# Editing a nanobody against succinate dehydrogenase assembly factor 2

The target was succinate dehydrogenase assembly factor 2 from Algiphilus, or possibly one domain of it. Its site comprised a tryptophan-bearing helix, a basic loop and a neighbouring patch of acidic and hydrophobic residues.

Target sequence: MRRYTGRMTDTSIPRELRWRLRRGMKELDLVLTRWAEDCYAEASDESRQAFHALLDQEDPDLWSWLMGYRPPPPGVIADMIDDLRRYR

Starting nanobody: EVQLVESGGGLVQPGGSLTLSCAASGSISRINNAAWYRQAPGKKRELVAGIFSDDDTIYMDSVKGRFTISRDNAKNSVYLQMNSLRAEDTAVYYCAARVPLPEYGYFTYLYWGQGTLVTVSS

Predicted structure:
Amino acid sequence: MRRYTGRMTDTSIPRELRWRLRRGMKELDLVLTRWAEDCYAEASDESRQAFHALLDQEDPDLWSWLMGYRPPPPGVIADMIDDLRRYR
Amino acid sequence: EVQLVESGGGLVQPGGSLTLSCAASGSISRINNAAWYRQAPGKKRELVAGIFSDDDTIYMDSVKGRFTISRDNAKNSVYLQMNSLRAEDTAVYYCAARVPLPEYGYFTYLYWGQGTLVTVSS
């Protein structure tokens, strides 16, 4: 179980990020939002940038990577997918 | 095939108003989430306003109180009412919208328009 750091207020997640997290697929939105609410504010700049790059990807690709149906592109996307899969 | 077409841009004096429209064409059932972004020359594209499927809205601080995003799902259209325009609002404005593709389950896809230029100048 992850350490309980307490959730930051609404202002700890940038407004644009909150827009990008609500993609309209409930299962995907839940995974992305849970990580963002729990981890984004205390993540490194590199992890935050990787998360933004992940959000630029299309939903079918994101879902297939998260479910393990296909490997993600190597690099920052793959690292972020690994983090998200562990946090689920 | 889904296309987003923006309209309503133009030249306007500071303090003026414009309404931007974004119409989705093609065989679509609805627009889920939509937003207006803008990009000034040499700058990164930035979110201006967003509207969610439940009609909740967000605005960047720089436009809050001056701009209003809205949509008409019957017309598959998204609007941006821009009031009290300033020189800093000069940019190409892009519509972005997520559209569901029912033949692929619950996925939505993000579409972008080609942009409409807004110039605010004396």

All structures and binding outcomes here were computed, not measured. Numbering is sequential along each chain, without an antibody scheme. Edited residues are always the nanobody's, and their contact partners are the target's.

## The tryptophan helix and the acidic patch

Round 1 tried G50Y/D54W in CDR2. G50 had grazed target W19, and D54 had formed a salt bridge with R22. The variant ranked far worse than the start and could not be placed reliably. Crowding near W19, loss of the bridge, or both may have been responsible.

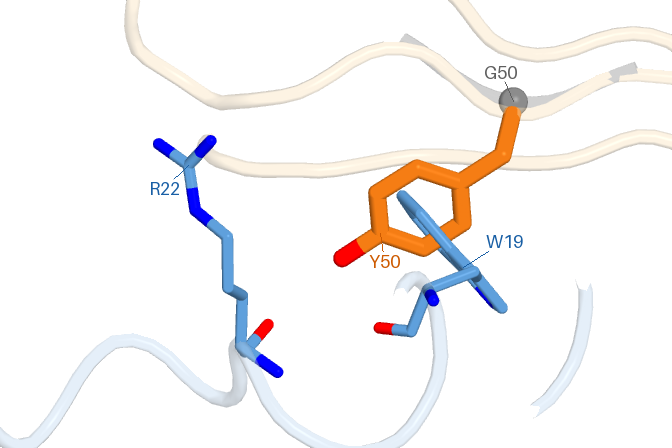
G50Y on the earlier pose near target W19 and R22, with the old residue gray, the new orange and the target's blue. The close-ups each come from a single predicted structure, whose polar contacts are dashed; the discussion ignores those that don't recur across predictions.

Round 2 combined A35M/R98D/F107Q. A35 had rested on W19. In CDR3, R98 had paired with D59 beside R23, while F107 had covered M25, D59, P60 and W63. This ranked far worse, with no dependable binding geometry. An acid facing D59 and a lost hydrophobic ring were plausible costs.

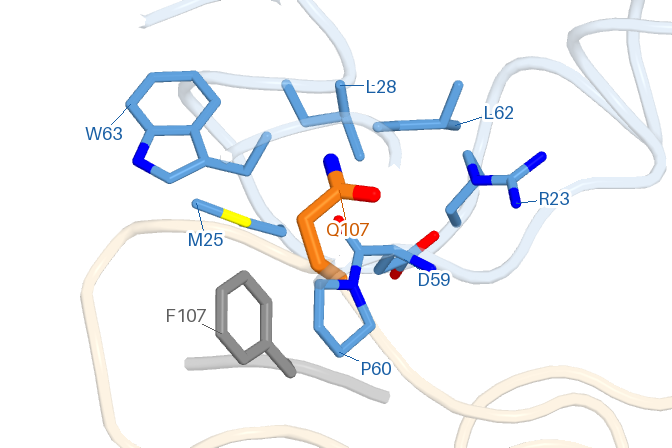
F107Q on the earlier pose, with target R23, M25, D59, P60 and W63.

Round 3, A34W/R98E, replaced a CDR1 alanine skimming W19 and the arginine paired with D59. It too ranked far worse, its placement uncertain. Charge reversal was again a suspect, but so was the bulky tryptophan.

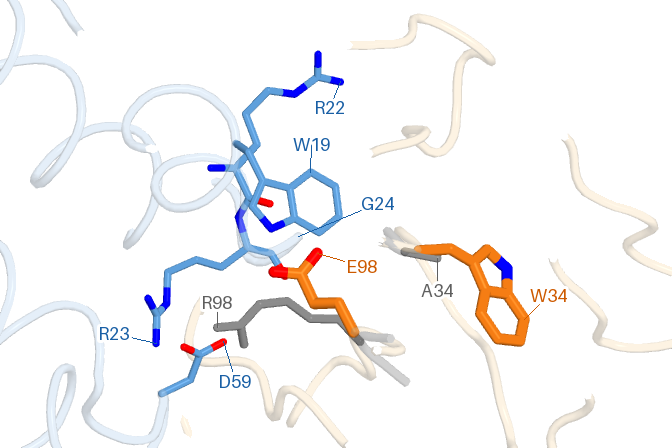
A34W/R98E on the earlier pose, near target W19, R23 and D59.

In round 4, F52Q removed a CDR2 ring lying against W19 and R22. The ranking stayed about level. Glutamine kept both contacts and hydrogen-bonded to the W19 backbone, suggesting that the ring was dispensable.

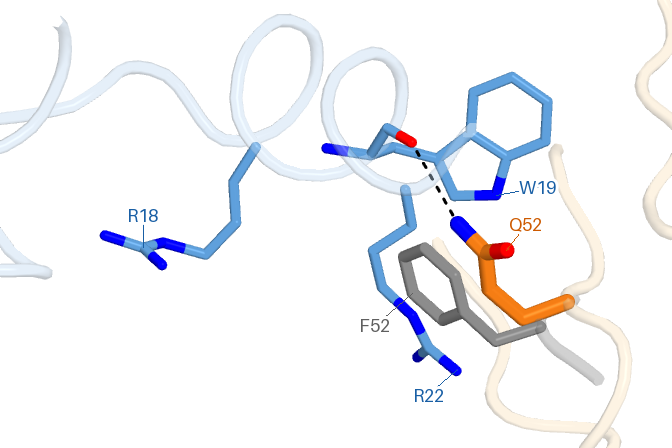
F52Q beside target R18, W19 and R22.

Round 5 introduced R98K/F107K, changing the partner of D59 and the ring spanning M25, P60 and W63. The pair ranked far worse and yielded no trustworthy complex. Keeping a positive charge at 98 was not enough, perhaps because lysine at 107 suited its hydrophobic surroundings poorly.

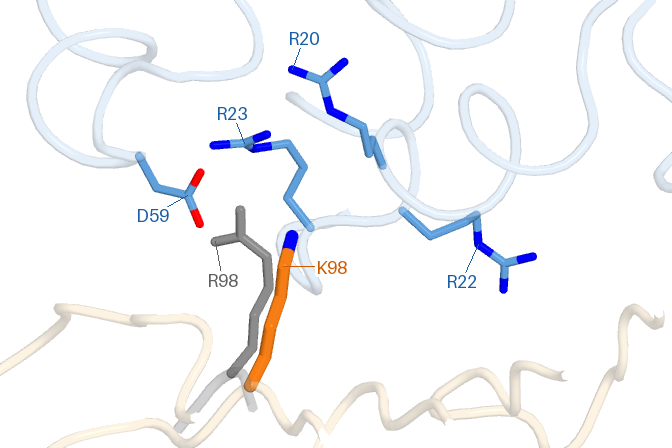
R98K with target R22, R23 and D59.

## The basic loop and its flanks

Round 6 tested T108Q in CDR3, where threonine had hydrogen-bonded to D59 and the R23 backbone. It ranked worse. Glutamine bonded to the G24 backbone instead, apparently a poor exchange for linking two parts of the site.

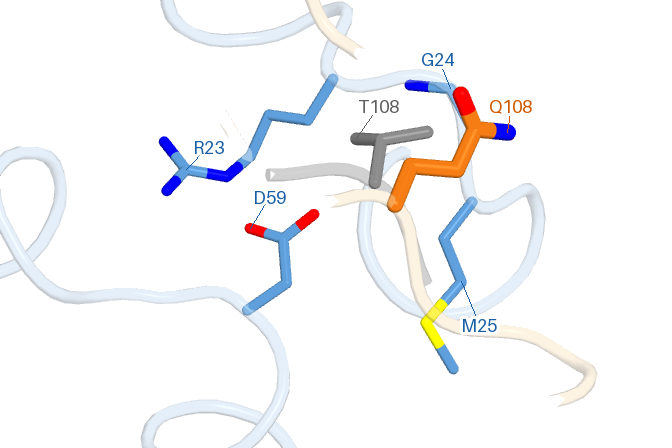
T108Q among target R23, G24, M25 and D59.

Round 7's A34Y/L110N changed residues in slight contact with W19 and E58, respectively. The design ranked worse, and its orientation was unresolved. The old contacts explained little, although a large ring at 34 might have disturbed the nanobody's own packing.

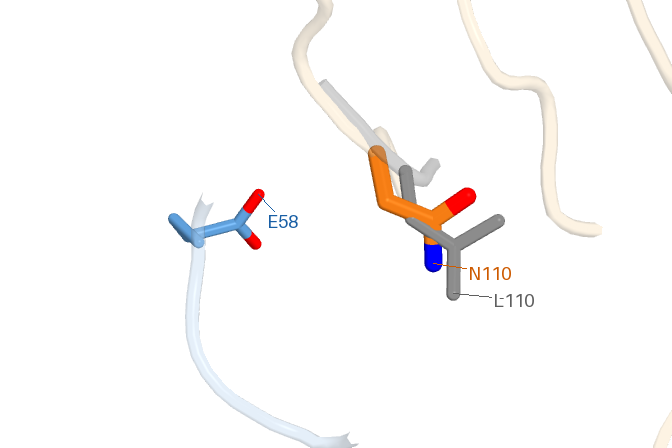
L110N near target E58.

In round 8 came F52R/Y109Q. F52 had leaned on W19 and R22, and Y109 on E58 and P60. The result ranked about the same. Arginine retained the packing despite sharing R22's charge, glutamine only brushed E58, and nanobody D54 lost its salt bridge. Both edited positions seemed tolerant.

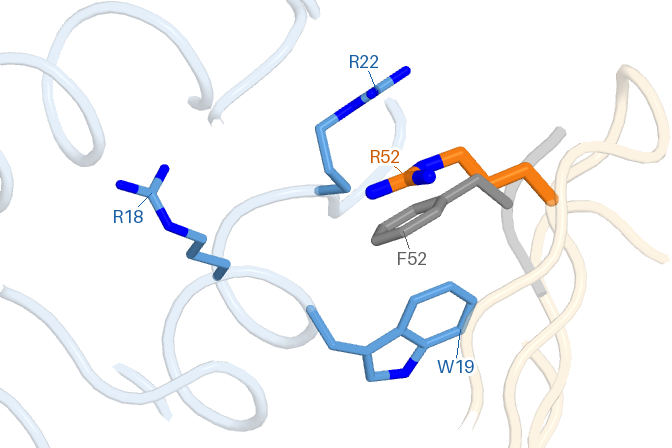
F52R alongside target R18, W19 and R22.

Round 9 made I51F/F107I, altering a marginal W19 contact and the ring over the hydrophobic patch. This ranked worse. F51 remained peripheral, while I107 kept M25, D59 and P60 but missed W63. That shorter reach was a likely cost, though it was not tested alone.

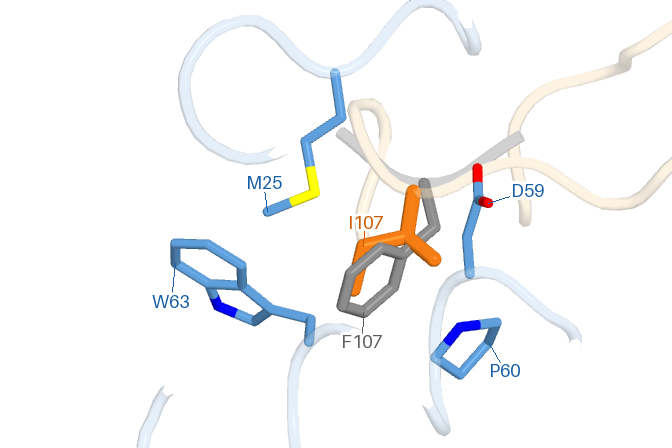
F107I facing target M25, D59, P60 and W63.

Round 10 brought A35F/F52M/F107W. The first two positions had contacted W19, and the third the patch around P60. A far worse ranking followed, without a credible docked arrangement. The enlarged side chains at 35 or 107 may not have fitted.

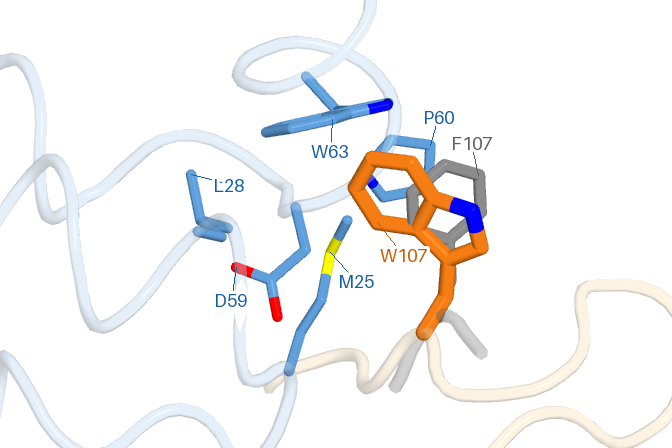
F107W with target M25, L28, D59, P60 and W63.

Round 11, T108Y, again replaced the threonine linking R23 and D59. It ranked roughly level with the start, which remained the best design so far. Tyrosine lay against G24, but the threonine's hydrogen bonds and nanobody R98's salt bridge disappeared. Ring packing may have compensated, though the contacts did not clearly explain why it fared better than glutamine.

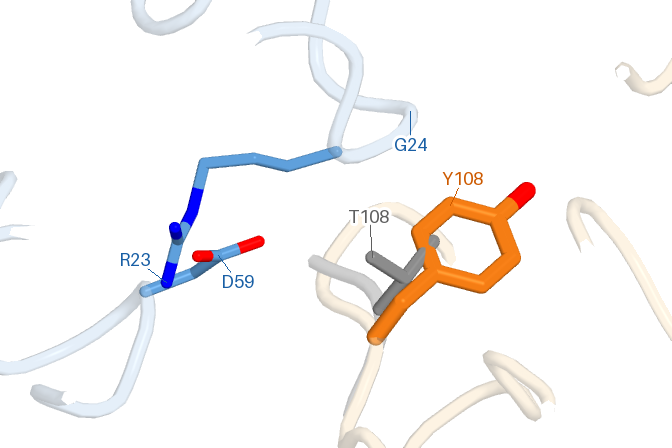
T108Y near target R23, G24 and D59.

Round 12 applied Y106P to a CDR3 residue that had only skirted G24 and M25. It ranked better and was carried forward. Proline settled against M25, and nanobody T108 gained packing with G24. Proline's restricted backbone may have held CDR3 in a shape matching the target loop.

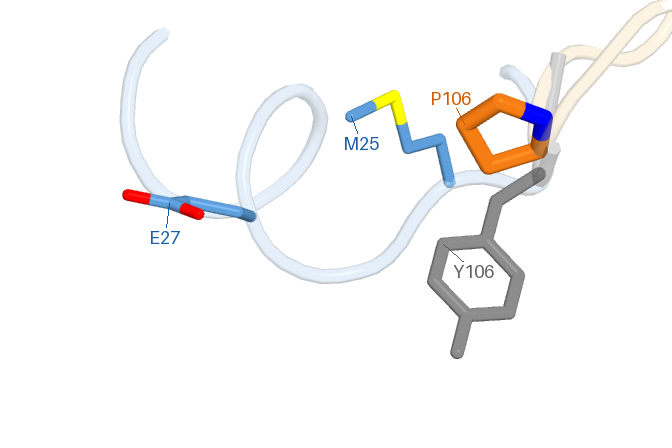
Y106P beside target M25 and E27.

## The CDR1 and CDR2 face

Round 13 added F52E/S53W to the Y106P design, in which F52 had contacted R18, W19 and R22, and S53 had grazed R22. The variant ranked far worse. Glutamate formed a salt bridge with R22 but left W19, while tryptophan reached G24. Lost packing or added bulk probably outweighed the new charge pair.

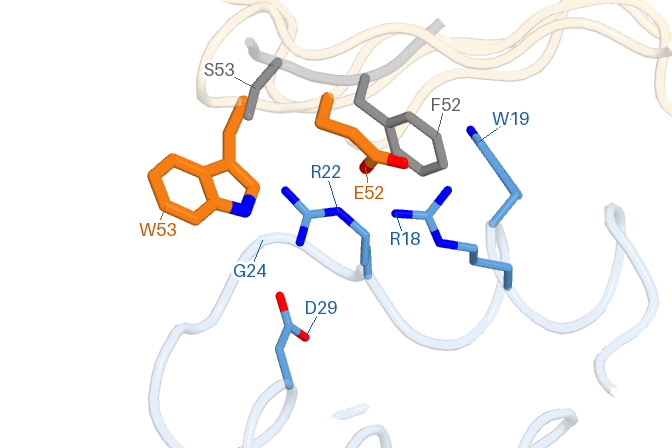
F52E/S53W around target R18, W19, R22 and G24.

Round 14 used I51L/F52S, trimming the same ring and changing its neighbour at the fringe of W19. It ranked worse than the best design so far. Both new residues made only faint contact, and the nanobody shifted. Its L47 gained W19 and its D56 paired with R22, while its Y37 lost E16. That rearrangement may have cost more than it returned.

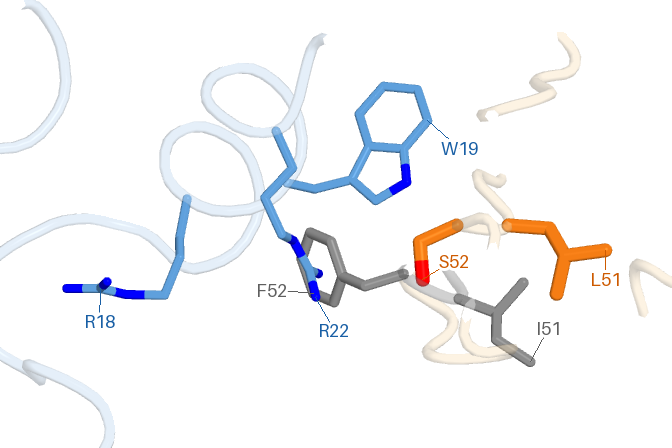
I51L/F52S near target R18, W19 and R22.

Round 15 tried S29R/N32S/F52S. In CDR1, S29 had lacked a lasting contact and N32 had brushed G24, while F52 had covered R18, W19 and R22. This combination ranked better, and all three edits were kept. Neither CDR1 residue held a steady contact, and S52 hardly reached the target. Nanobody L47, D56 and Y37 changed much as in round 14, so the contacts did not explain the opposite outcome.

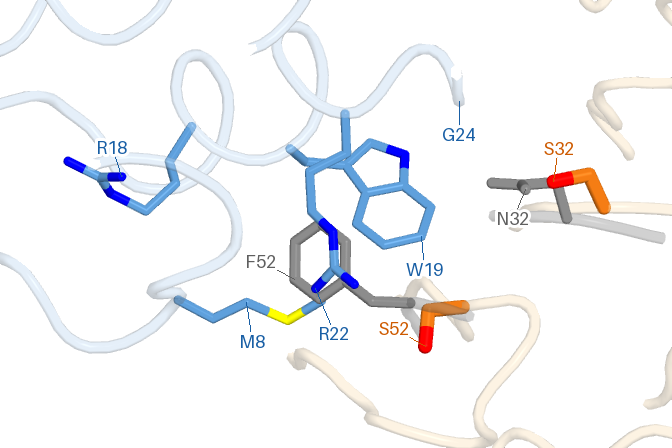
N32S/F52S with target R18, W19, R22 and G24.

## CDR3 beyond the contact surface

Round 16 added P100L/Y104G at positions with no persistent target contact. It ranked better than the round 15 design, and both edits were retained. Neither new residue engaged the target steadily, but nanobody T108 gained G24 packing and hydrogen bonds to D59. An indirect effect on loop shape seemed likely, with neither edit separable from the other.

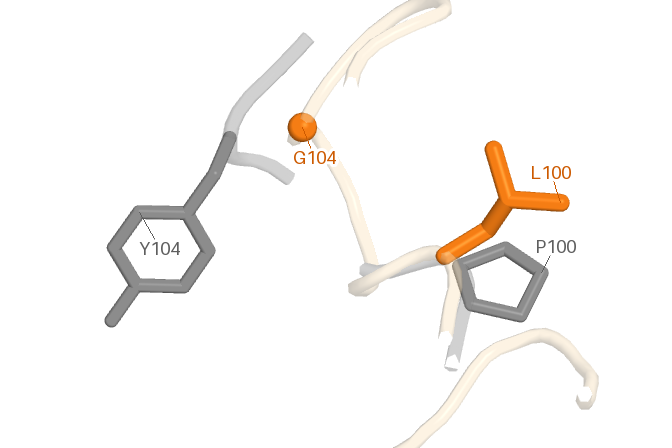
P100L/Y104G, with no target residue close enough to draw.

## The interface as a whole

The overall best design carried S29R/N32S/F52S/P100L/Y104G/Y106P. It ranked far better than the start, with a moderately confident predicted interface.

Final nanobody: EVQLVESGGGLVQPGGSLTLSCAASGSIRRISNAAWYRQAPGKKRELVAGISSDDDTIYMDSVKGRFTISRDNAKNSVYLQMNSLRAEDTAVYYCAARVLLPEGGPFTYLYWGQGTLVTVSS

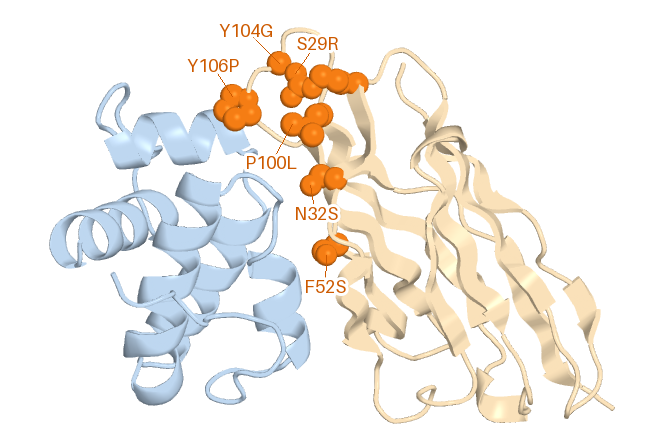
The whole complex, with the target pale blue, the nanobody pale orange and its changed side chains as orange spheres.

On the tryptophan helix, the predictions favored compact or aliphatic side chains around target W19, supplied by nanobody N33, A35, L47 and I58. Nanobody acids D56 and D61 complemented target R22 and R15. Nanobody position 52 did not need a ring, although serine's outcome there depended on the accompanying edits.

In CDR3, they favored arginine at 98 against target D59, proline at 106 against M25, and phenylalanine at 107 reaching across M25, P60 and W63. Threonine at 108 linked the basic loop to D59, with tyrosine tolerated and glutamine disfavored. Positions without direct contacts also appeared to matter.

The changes to avoid were acids at nanobody position 98, replacements for F107, and bulky residues at 34, 35 or 50, although each was seen only alongside other edits.